Varying an antibody Fv against a Streptomyces response regulator

The target is a response regulator from an unclassified Streptomyces, and the sequence shown may be just one domain of it. The binder is an antibody Fv of 225 residues. All structures and reported effects on binding come from computation, not from experiment.

Target sequence: MNTSPADSCSILIVDDMEENLIAFEAVLGPLHQHLVHARSGEQALKAMLRQEFAVVLLDVRMPGMDGFETAANIKRLDQTKDVPVILVTGTEPGADYTYRGYAIGAADFITKPIDPWVLRTKVNVFLDLYRKNRQLATRGQPSDADRLAEITEQLAQIELLLRNKPEAETAHLADRIAEVERAVGTLLPGRTGHYSA

Starting design: VH: EVQLVESGGGLVKPGGSLKLSCAASGFTFTEYWMSWVRQTPEKRLEWVAMINYDGSNKYYPDSVKGRFTISRDNAKNTLYLQMSSLRSEDTAMYYCARVEVLKSFDYWGQGTLVTVSA VL: DIQMTQSPASQSASLGESVTITCLASQTIDMDLAWYQQKPGKSPQLLIYAADFLADGVPSRFSGSGSGTKFSFKISSLQAEDFVSYYCQQNDDYPLTFGGGTKLEIK

The two are predicted to dock like this:
Amino acid sequence: MNTSPADSCSILIVDDMEENLIAFEAVLGPLHQHLVHARSGEQALKAMLRQEFAVVLLDVRMPGMDGFETAANIKRLDQTKDVPVILVTGTEPGADYTYRGYAIGAADFITKPIDPWVLRTKVNVFLDLYRKNRQLATRGQPSDADRLAEITEQLAQIELLLRNKPEAETAHLADRIAEVERAVGTLLPGRTGHYSA
Amino acid sequence: EVQLVESGGGLVKPGGSLKLSCAASGFTFTEYWMSWVRQTPEKRLEWVAMINYDGSNKYYPDSVKGRFTISRDNAKNTLYLQMSSLRSEDTAMYYCARVEVLKSFDYWGQGTLVTVSA
Amino acid sequence: DIQMTQSPASQSASLGESVTITCLASQTIDMDLAWYQQKPGKSPQLLIYAADFLADGVPSRFSGSGSGTKFSFKISSLQAEDFVSYYCQQNDDYPLTFGGGTKLEIK
Repeated sequence: MNTSPADSCSILIVDDMEENLIAFEAVLGPLHQHLVHARSGEQALKAMLRQEFAVVLLDVRMPGMDGFETAANIKRLDQTKDVPVILVTGTEPGADYTYRGYAIGAADFITKPIDPWVLRTKVNVFLDLYRKNRQLATRGQPSDADRLAEITEQLAQIELLLRNKPEAETAHLADRIAEVERAVGTLLPGRTGHYSA
Repeated sequence: EVQLVESGGGLVKPGGSLKLSCAASGFTFTEYWMSWVRQTPEKRLEWVAMINYDGSNKYYPDSVKGRFTISRDNAKNTLYLQMSSLRSEDTAMYYCARVEVLKSFDYWGQGTLVTVSA
Repeated sequence: DIQMTQSPASQSASLGESVTITCLASQTIDMDLAWYQQKPGKSPQLLIYAADFLADGVPSRFSGSGSGTKFSFKISSLQAEDFVSYYCQQNDDYPLTFGGGTKLEIK
């Protein structure tokens, strides 16, 4: 159950209001990860250039550069575009917000008021994926077939855990994991890098 | 390829007005902030104006505030700078520049020369 | 306003040498600094953003460093095309401001 220091991840929380940042810390504190705050989209982008994050929680309503613009900018930079973004909205996502968020490349949404269990569940999926990616990048020399088989097994276990939860929002994340499983089927050793296309 | 082509420069008397245009191509214009930057005869670079992607926010240094207006027409992929109450110190090469997400200028046009003299 | 003091104003060097150009900010600008190259008769071109990230297509002989108030720009193994002008620019706070420039001349 315990996380080792080598398994600790960083989570970026972006919100212009201090009380919202404090609320996120209270909800996410039990995950025992490094929580980093940014008070603006610009501060968020600067932080992401300087350290890796497993996931970004990004408030949509912010002055100046709002959350949609910030998410779009994250996806434009080669250094940050692969970091998953969860958009935090003050209204239930409608078809227009969903289309806009996914067209920009957001990984998910959460609406205020924040359900702590929903938020922790969504964040945990991305923490587990981040840890699996780091584990694969630092492992020695298992054969390509062994690495692919191990990745596929781990993704299948995460998908099962998500589908067995009673929360409707975790079904969306399980579908995302299934997409990653299919993508992994096309990965061969030596194709693990990030690149712009 | 990204292209920015300025036009509308020329000779104008002090107190006069001039409108610069910048035609943009090779990128999705509505995804970027845009800026005007000028270079004086002494080769100093001076930021002049900046506008966000939909024109809702505009930024100016005090030296031009109230005299210059930046605008954009996203249907025409065109950036504008309306200059009024021109002074001799406004004489410069005016560049259109694309603003990357961290407020540096990653693409510049060729410039259009504005000369303000009696 | 944040004043950027760029030095030297001009620098002579030989092919294959290394040079360093410095910008000092009048207050902390964290890492919000860019470096530009300007060839005679041309517009500036971005070389470095966020103090030390190379822009696309920029050769690795160019590098940037620093944070806070003191920033350095280095060219290793000078090539003939490098003997042109260079400018720093802070983008931490409005108004955005540039250094006075450095002209690099072949000796």

Residues are numbered sequentially along each chain, not by an antibody numbering scheme. Binder residues carry the prefix VH or VL, and all others belong to the target.

The starting design sits across two helical stretches of the target, one bearing Glu42, Leu45, Lys46, Leu49 and Arg50, the other Glu69, Asn73 and Arg76, which leads into a loop with Leu77, Asp78 and Gln79. In CDR-H3, VH Val101 lies against Asn73 and Leu77, and VH Leu102 against Leu49. Salt bridges join VH Glu31 to Arg76, VH Lys103 to Glu42, VL Asp32 to Lys46 and VL Asp52 to Arg50. VH Trp33 and VH Tyr53 meet Glu69, while VL Met31, VL Phe53 and VL Tyr49 meet Arg50, Leu49 and Gln79, respectively.

Each variant is made from, and compared with, the best design so far, called the reference. At first this is the starting design.

1. If VL Tyr49Arg is introduced, binding to the target is predicted to weaken. This framework tyrosine forms a hydrogen bond with Gln79 in the target's loop. The arginine variant cannot be placed on the target with confidence, so its contacts are unknown. A flexible, charged side chain may be a poor substitute for a ring so close to Leu77. The change is dropped.

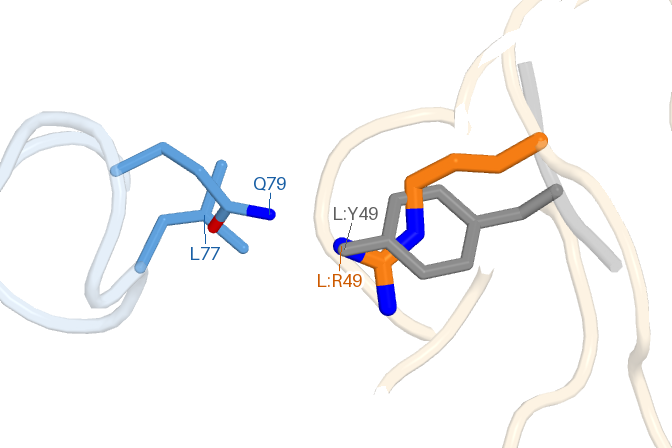
VL Tyr49Arg near Leu77 and Gln79, with the old side chain in gray, the new one in orange and target residues in blue. These views use one predicted model apiece and draw its polar contacts as dashes; some don't hold up in repeat predictions, and the text doesn't count them.

2. According to the prediction, VH Val101Thr makes the binder worse at holding the target. The valine, in CDR-H3, rests against Asn73 and Leu77, and the threonine variant yields no reliable pose. Threonine has nearly the same shape but swaps a methyl group for a hydroxyl. The likely lesson is that this spot needs a nonpolar surface, since burying a hydroxyl is costly unless it finds a partner. Valine stays.

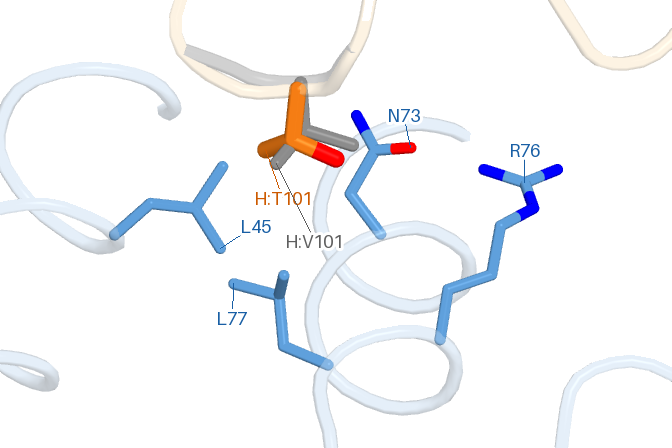
VH Val101Thr, laid onto the earlier design's pose, with target Leu45, Asn73, Arg76 and Leu77.

3. Should VL Met31Tyr be made, recognition of the target is expected to improve. Both the old and the new side chain lie against Arg50 from CDR-L1, and VH Lys103 now also makes close contact with Glu42. An aromatic ring offers arginine a broad, flat face for stacking and cation–π attraction, which may explain its advantage over a flexible methionine. This variant becomes the reference.

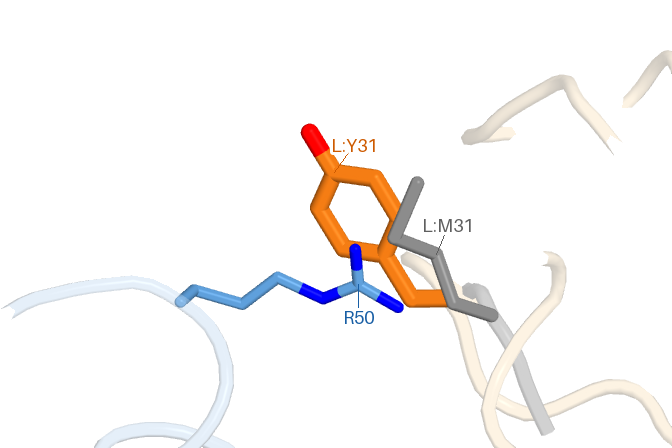
VL Met31Tyr beside target Arg50.

4. The predicted annotation for VH Asn57Gln/VL Phe53Ile is affinity-neutral. VH position 57, in CDR-H2, only grazes Gly64 with either amide side chain. In CDR-L2, isoleucine keeps the phenylalanine's contact with Leu49 but gives up the one with Gln79, and VH Lys103 lies less snugly against Glu42. Both changes preserve the general chemistry of their positions, which may be why the pair matters little. Neither is kept.

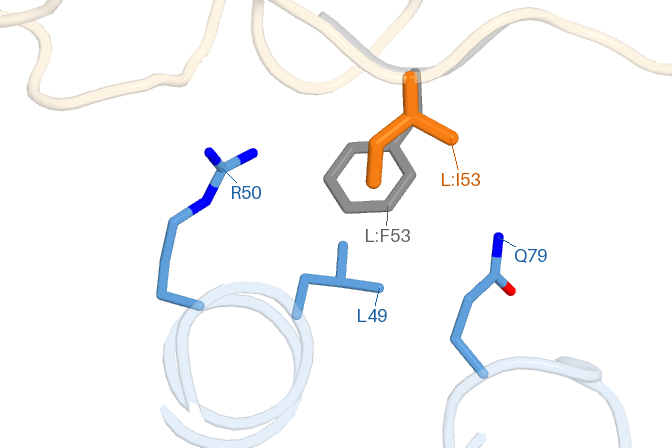
VL Phe53Ile with target Leu49, Arg50 and Gln79.

5. If VH Leu102Glu is introduced, modelled binding weakens sharply. In the reference, this CDR-H3 leucine nestles against Leu45 and Lys46, whereas the glutamate variant has no dependable placement. Although Lys46 might look like a salt-bridge partner, it already pairs with VL Asp32. A carboxylate here would probably have to shed water beside the target's leucines and approach the negative Glu42. Leucine stays.

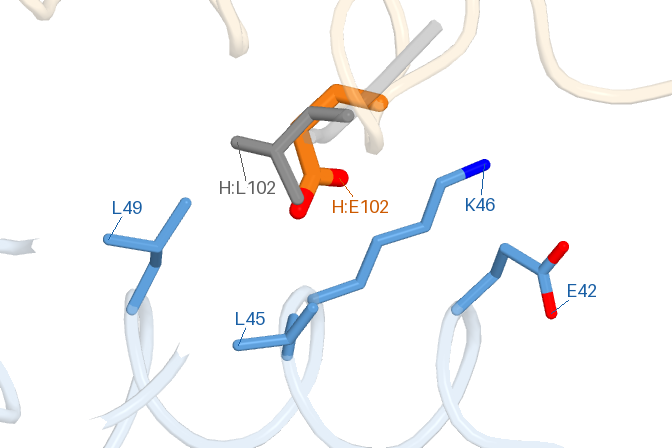
VH Leu102Glu among target Glu42, Leu45, Lys46 and Leu49.

6. According to the prediction, VH Lys103Gly/VL Asp32Arg makes the binder far worse at holding the target. The original residues form salt bridges with Glu42 and Lys46, respectively, and the variant cannot be positioned with any certainty. Glycine removes the partner of Glu42, while arginine would bring a positive charge up to Lys46. Charge matching along this helix therefore seems important, although the damage cannot be divided between the two changes. Both are discarded.

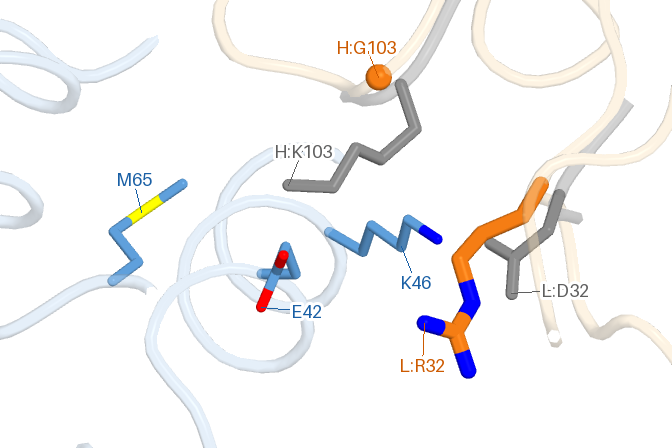
VH Lys103Gly/VL Asp32Arg, laid onto the earlier design's pose, with target Glu42, Lys46 and Met65.

7. Should VL Ala55Leu be made, predicted recognition of the target continues essentially unaltered. Neither side chain at this CDR-L2 position makes lasting contact with the target. The neighboring VL Asp56 comes near the similarly charged Asp78, with no evident net penalty. Extra hydrophobic bulk presumably earns nothing when it has no surface to cover. The reference is unchanged.

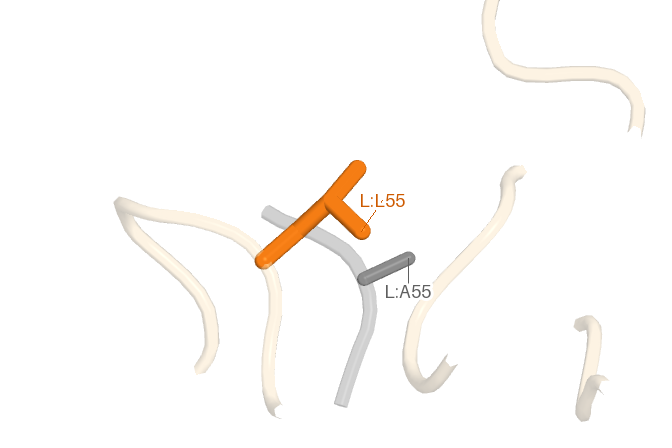
VL Ala55Leu, with no target residue close enough to be drawn.

8. For VH Tyr53Arg/VL Asn91His, the computed annotation is affinity-enhancing. In CDR-H2, the arginine lies along Glu69 as the tyrosine did and adds a salt bridge to it, though it also approaches the target's positive Arg100. In CDR-L3, the asparagine only brushed Lys46, and the histidine has no consistent contact. VH Tyr32 also settles against Arg76. The new salt bridge is a plausible contributor, but neither change is tested alone. Both pass into the new reference.

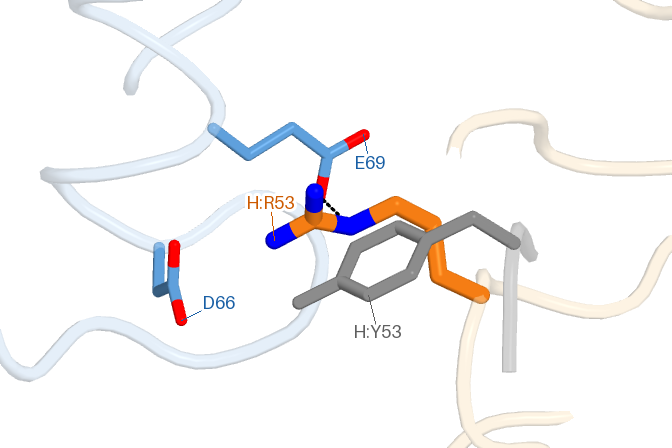
VH Tyr53Arg with target Asp66 and Glu69.

9. If VL Phe53Ile is introduced on its own, binding is expected to stay about the same. Again the isoleucine holds on to Leu49 and loses Gln79. Elsewhere, VH Tyr32 slips off Arg76, and VH Arg53 is no longer close to Arg100. Together with variant 4, this suggests that a sizable nonpolar group against Leu49 is enough and that it need not be aromatic. With nothing gained, phenylalanine remains.

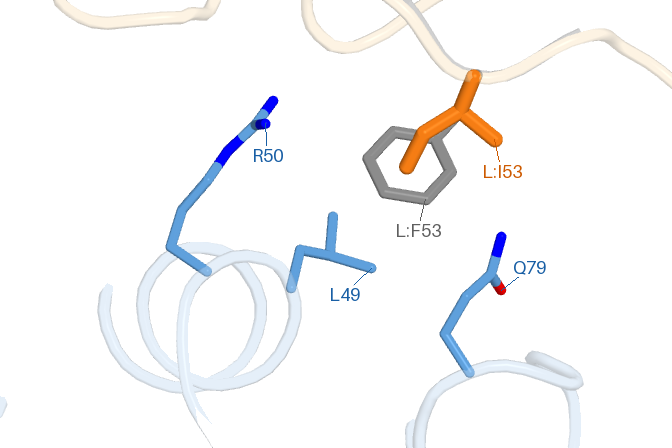
VL Phe53Ile alone, with target Leu49, Arg50 and Gln79.

10. According to the prediction, VH Glu100Phe makes the binder better at holding the target. This CDR-H3 position trades a salt bridge with Arg76 for a ring lying against Leu77. VH Val101 loses a contact with Leu45, and VH Arg53 moves clear of Arg100. An exposed salt bridge often contributes little, because water already satisfies both charges, so covering a leucine may well be worth more. The variant is adopted as the reference.

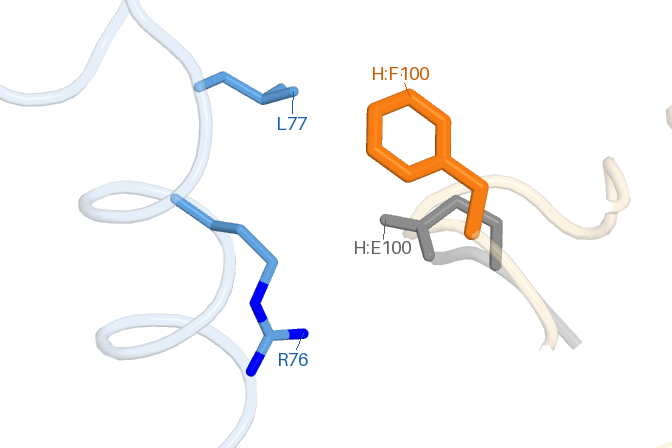
VH Glu100Phe with target Arg76 and Leu77.

11. Should VH Trp33His/VL Tyr49Gly be made, recognition is predicted to deteriorate. In CDR-H1, histidine preserves the tryptophan's hydrogen bond to Glu69 and also presses against that residue. VL Tyr49 by now only skims Leu49, Leu77 and Gln79, and glycine loses even that. VH Val101 and VH Leu102 gain contact with Leu45, and VL Asp56 moves away from Asp78, so the contacts do not readily explain the decline. Either large ring may help support the surrounding loops. Neither change is retained.

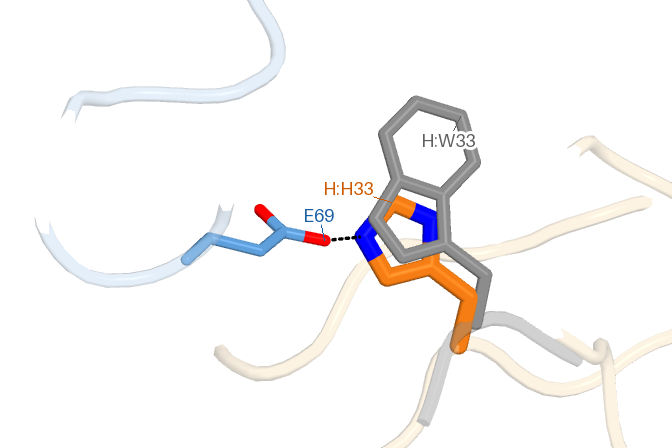
VH Trp33His beside target Glu69.

12. The predicted annotation for VL Tyr31Gly/VL Phe53Gly is strongly affinity-reducing. Position 31 no longer reaches Arg50, and position 53 leaves Leu49 and retains only a faint touch on Gln79. Arg50 also loses its salt bridge with VL Asp52 and its hydrogen bond with the backbone of VL Ala50. VH Leu102 gains contact with Leu45, while VH Arg53 nears Arg100 again. Removing both rings appears to undo the whole pocket around Arg50, including bonds made by unchanged residues. Both rings stay.

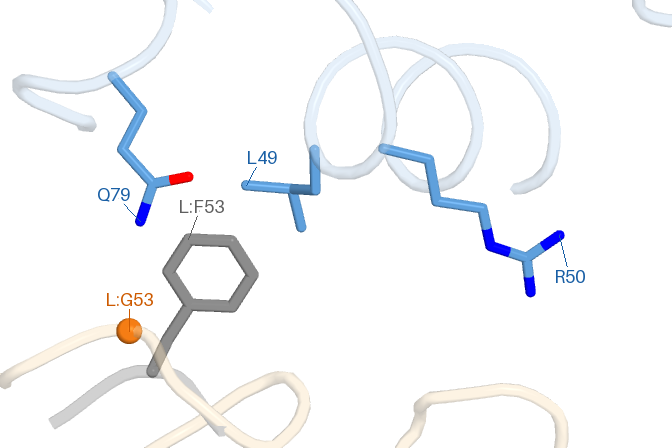
VL Phe53Gly with target Leu49, Arg50 and Gln79.

13. If VH Tyr32Arg is introduced, computed binding stays about the same. Like the tyrosine, the arginine lies against Arg76 from CDR-H1, but it brings two positive charges together. Arginines can stack on one another, and surrounding water may screen the repulsion, which could explain the tolerance. Tyrosine is retained.

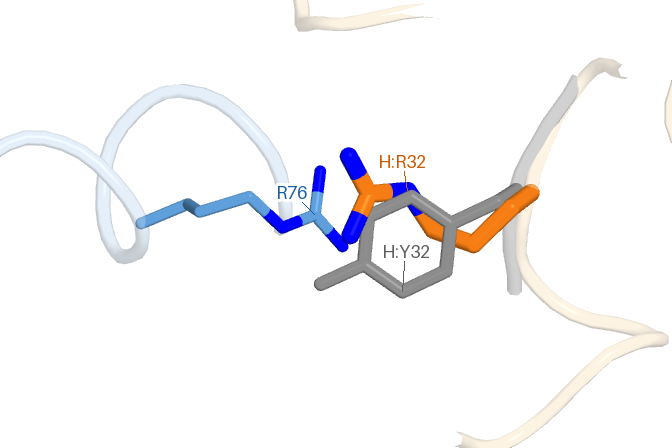
VH Tyr32Arg beside target Arg76.

14. According to the prediction, VH Arg53Trp makes the binder no better or worse at holding the target. The salt bridge with Glu69 disappears, but the indole spreads over Phe68, Glu69 and Ala72. In addition, VH Trp33 reaches Met65, and hydrogen bonds form from VH Tyr32 to Arg76 and from VH Asn57 to the Gly64 backbone. Broader contact seems to compensate for the lost charge pair, so that bridge is not indispensable. The reference keeps arginine.

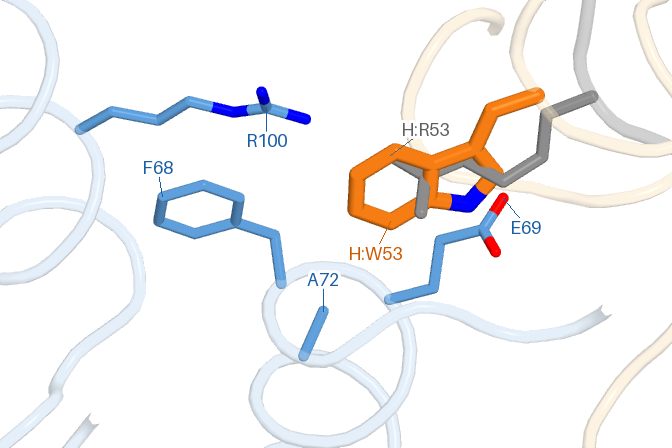
VH Arg53Trp with target Phe68, Glu69, Ala72 and Arg100.

15. Should VH Glu31Ser/VL Tyr31Arg be made, recognition is expected to deteriorate. VH Glu31, in CDR-H1, has only marginal contact with Arg76 in this reference, and the serine makes a backbone hydrogen bond to it. The VL arginine still lies against Arg50 but replaces an aromatic face with a like charge. That is a plausible cost, although the serine may share responsibility. The pair is set aside.

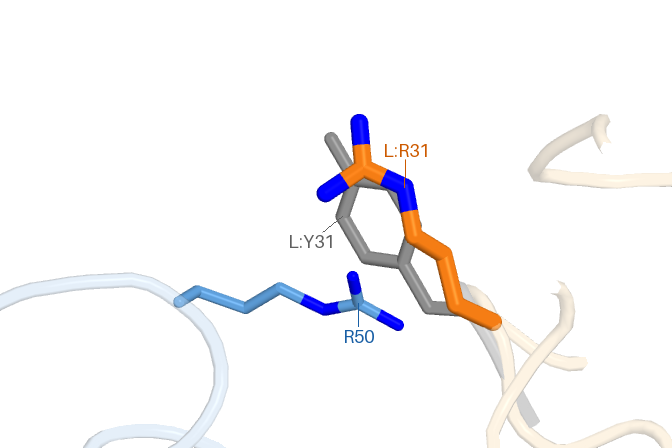
VL Tyr31Arg beside target Arg50.

16. For VH Trp33Tyr/VL Tyr31Glu, the modelled annotation is affinity-reducing. The new tyrosine maintains the hydrogen bond to Glu69 and leans against it, but VH Arg53 loses its salt bridge there. The glutamate touches Arg50 without forming a salt bridge, despite its opposite charge. VH Tyr32 gains a hydrogen bond to Arg76, and VL Phe53 gains contact with Arg50. Ring size at VH 33 and an aromatic face at VL 31 may each matter, but this pair cannot separate them. Neither change is kept.

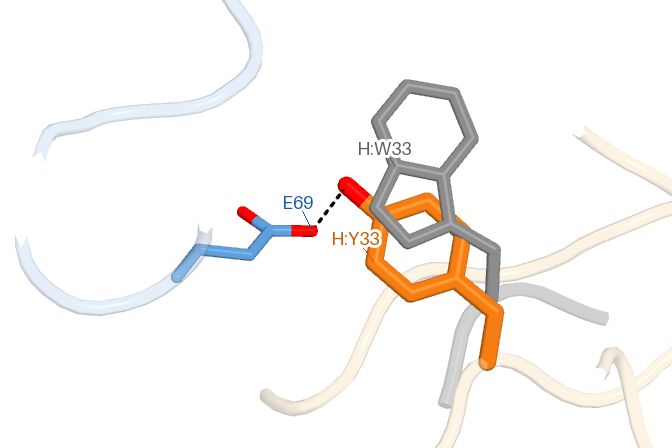
VH Trp33Tyr beside target Glu69.

The best design overall is variant 10, which carries VH Tyr53Arg/VH Glu100Phe/VL Met31Tyr/VL Asn91His. It is predicted to bind far better than the starting design, and its modelled interface is moderately confident.

Final design: VH: EVQLVESGGGLVKPGGSLKLSCAASGFTFTEYWMSWVRQTPEKRLEWVAMINRDGSNKYYPDSVKGRFTISRDNAKNTLYLQMSSLRSEDTAMYYCARVFVLKSFDYWGQGTLVTVSA VL: DIQMTQSPASQSASLGESVTITCLASQTIDYDLAWYQQKPGKSPQLLIYAADFLADGVPSRFSGSGSGTKFSFKISSLQAEDFVSYYCQQHDDYPLTFGGGTKLEIK

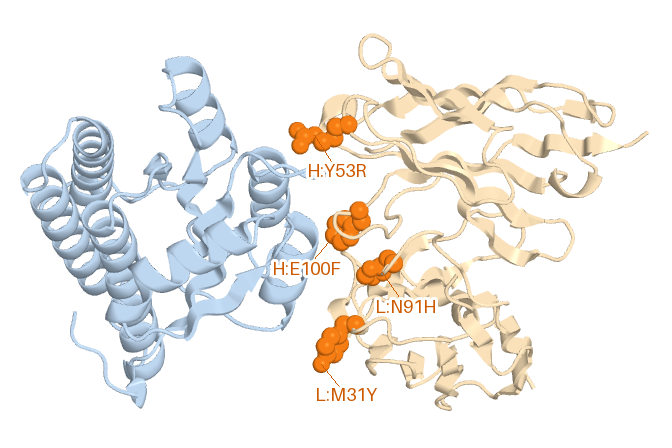
The whole final complex, with the target in pale blue, the binder in pale orange and side chains that differ from the start as orange spheres.

Against this target, the predictions favor a nonpolar CDR-H3 center flanked by matched charges. VH Phe100 and VH Val101 cover Leu77 and Asn73, and VH Leu102 lies against the helix bearing Glu42 and Lys46. On that helix, Glu42 suits a positive partner at VH 103, and Lys46 suits the acidic VL Asp32 and VL Asp92. Arg50 is best served by an aromatic ring at VL 31, together with VL Asp52 and the VL Ala50 backbone. Leu49 accepts phenylalanine or isoleucine at VL 53. Near Glu69, arginine and tryptophan do about equally well at VH 53, and tryptophan remains the safest choice at VH 33, although its replacements appear only in pairs.

The predictions disfavor polar or charged substitutions at VH 101 and VH 102, arginine at VL 49, disrupting the salt bridges to Glu42 and Lys46 together, and stripping both rings from around Leu49 and Arg50. They offer little reward for enlarging side chains that scarcely reach the target, and they favor a new charge only when it finds a partner without displacing nonpolar contact.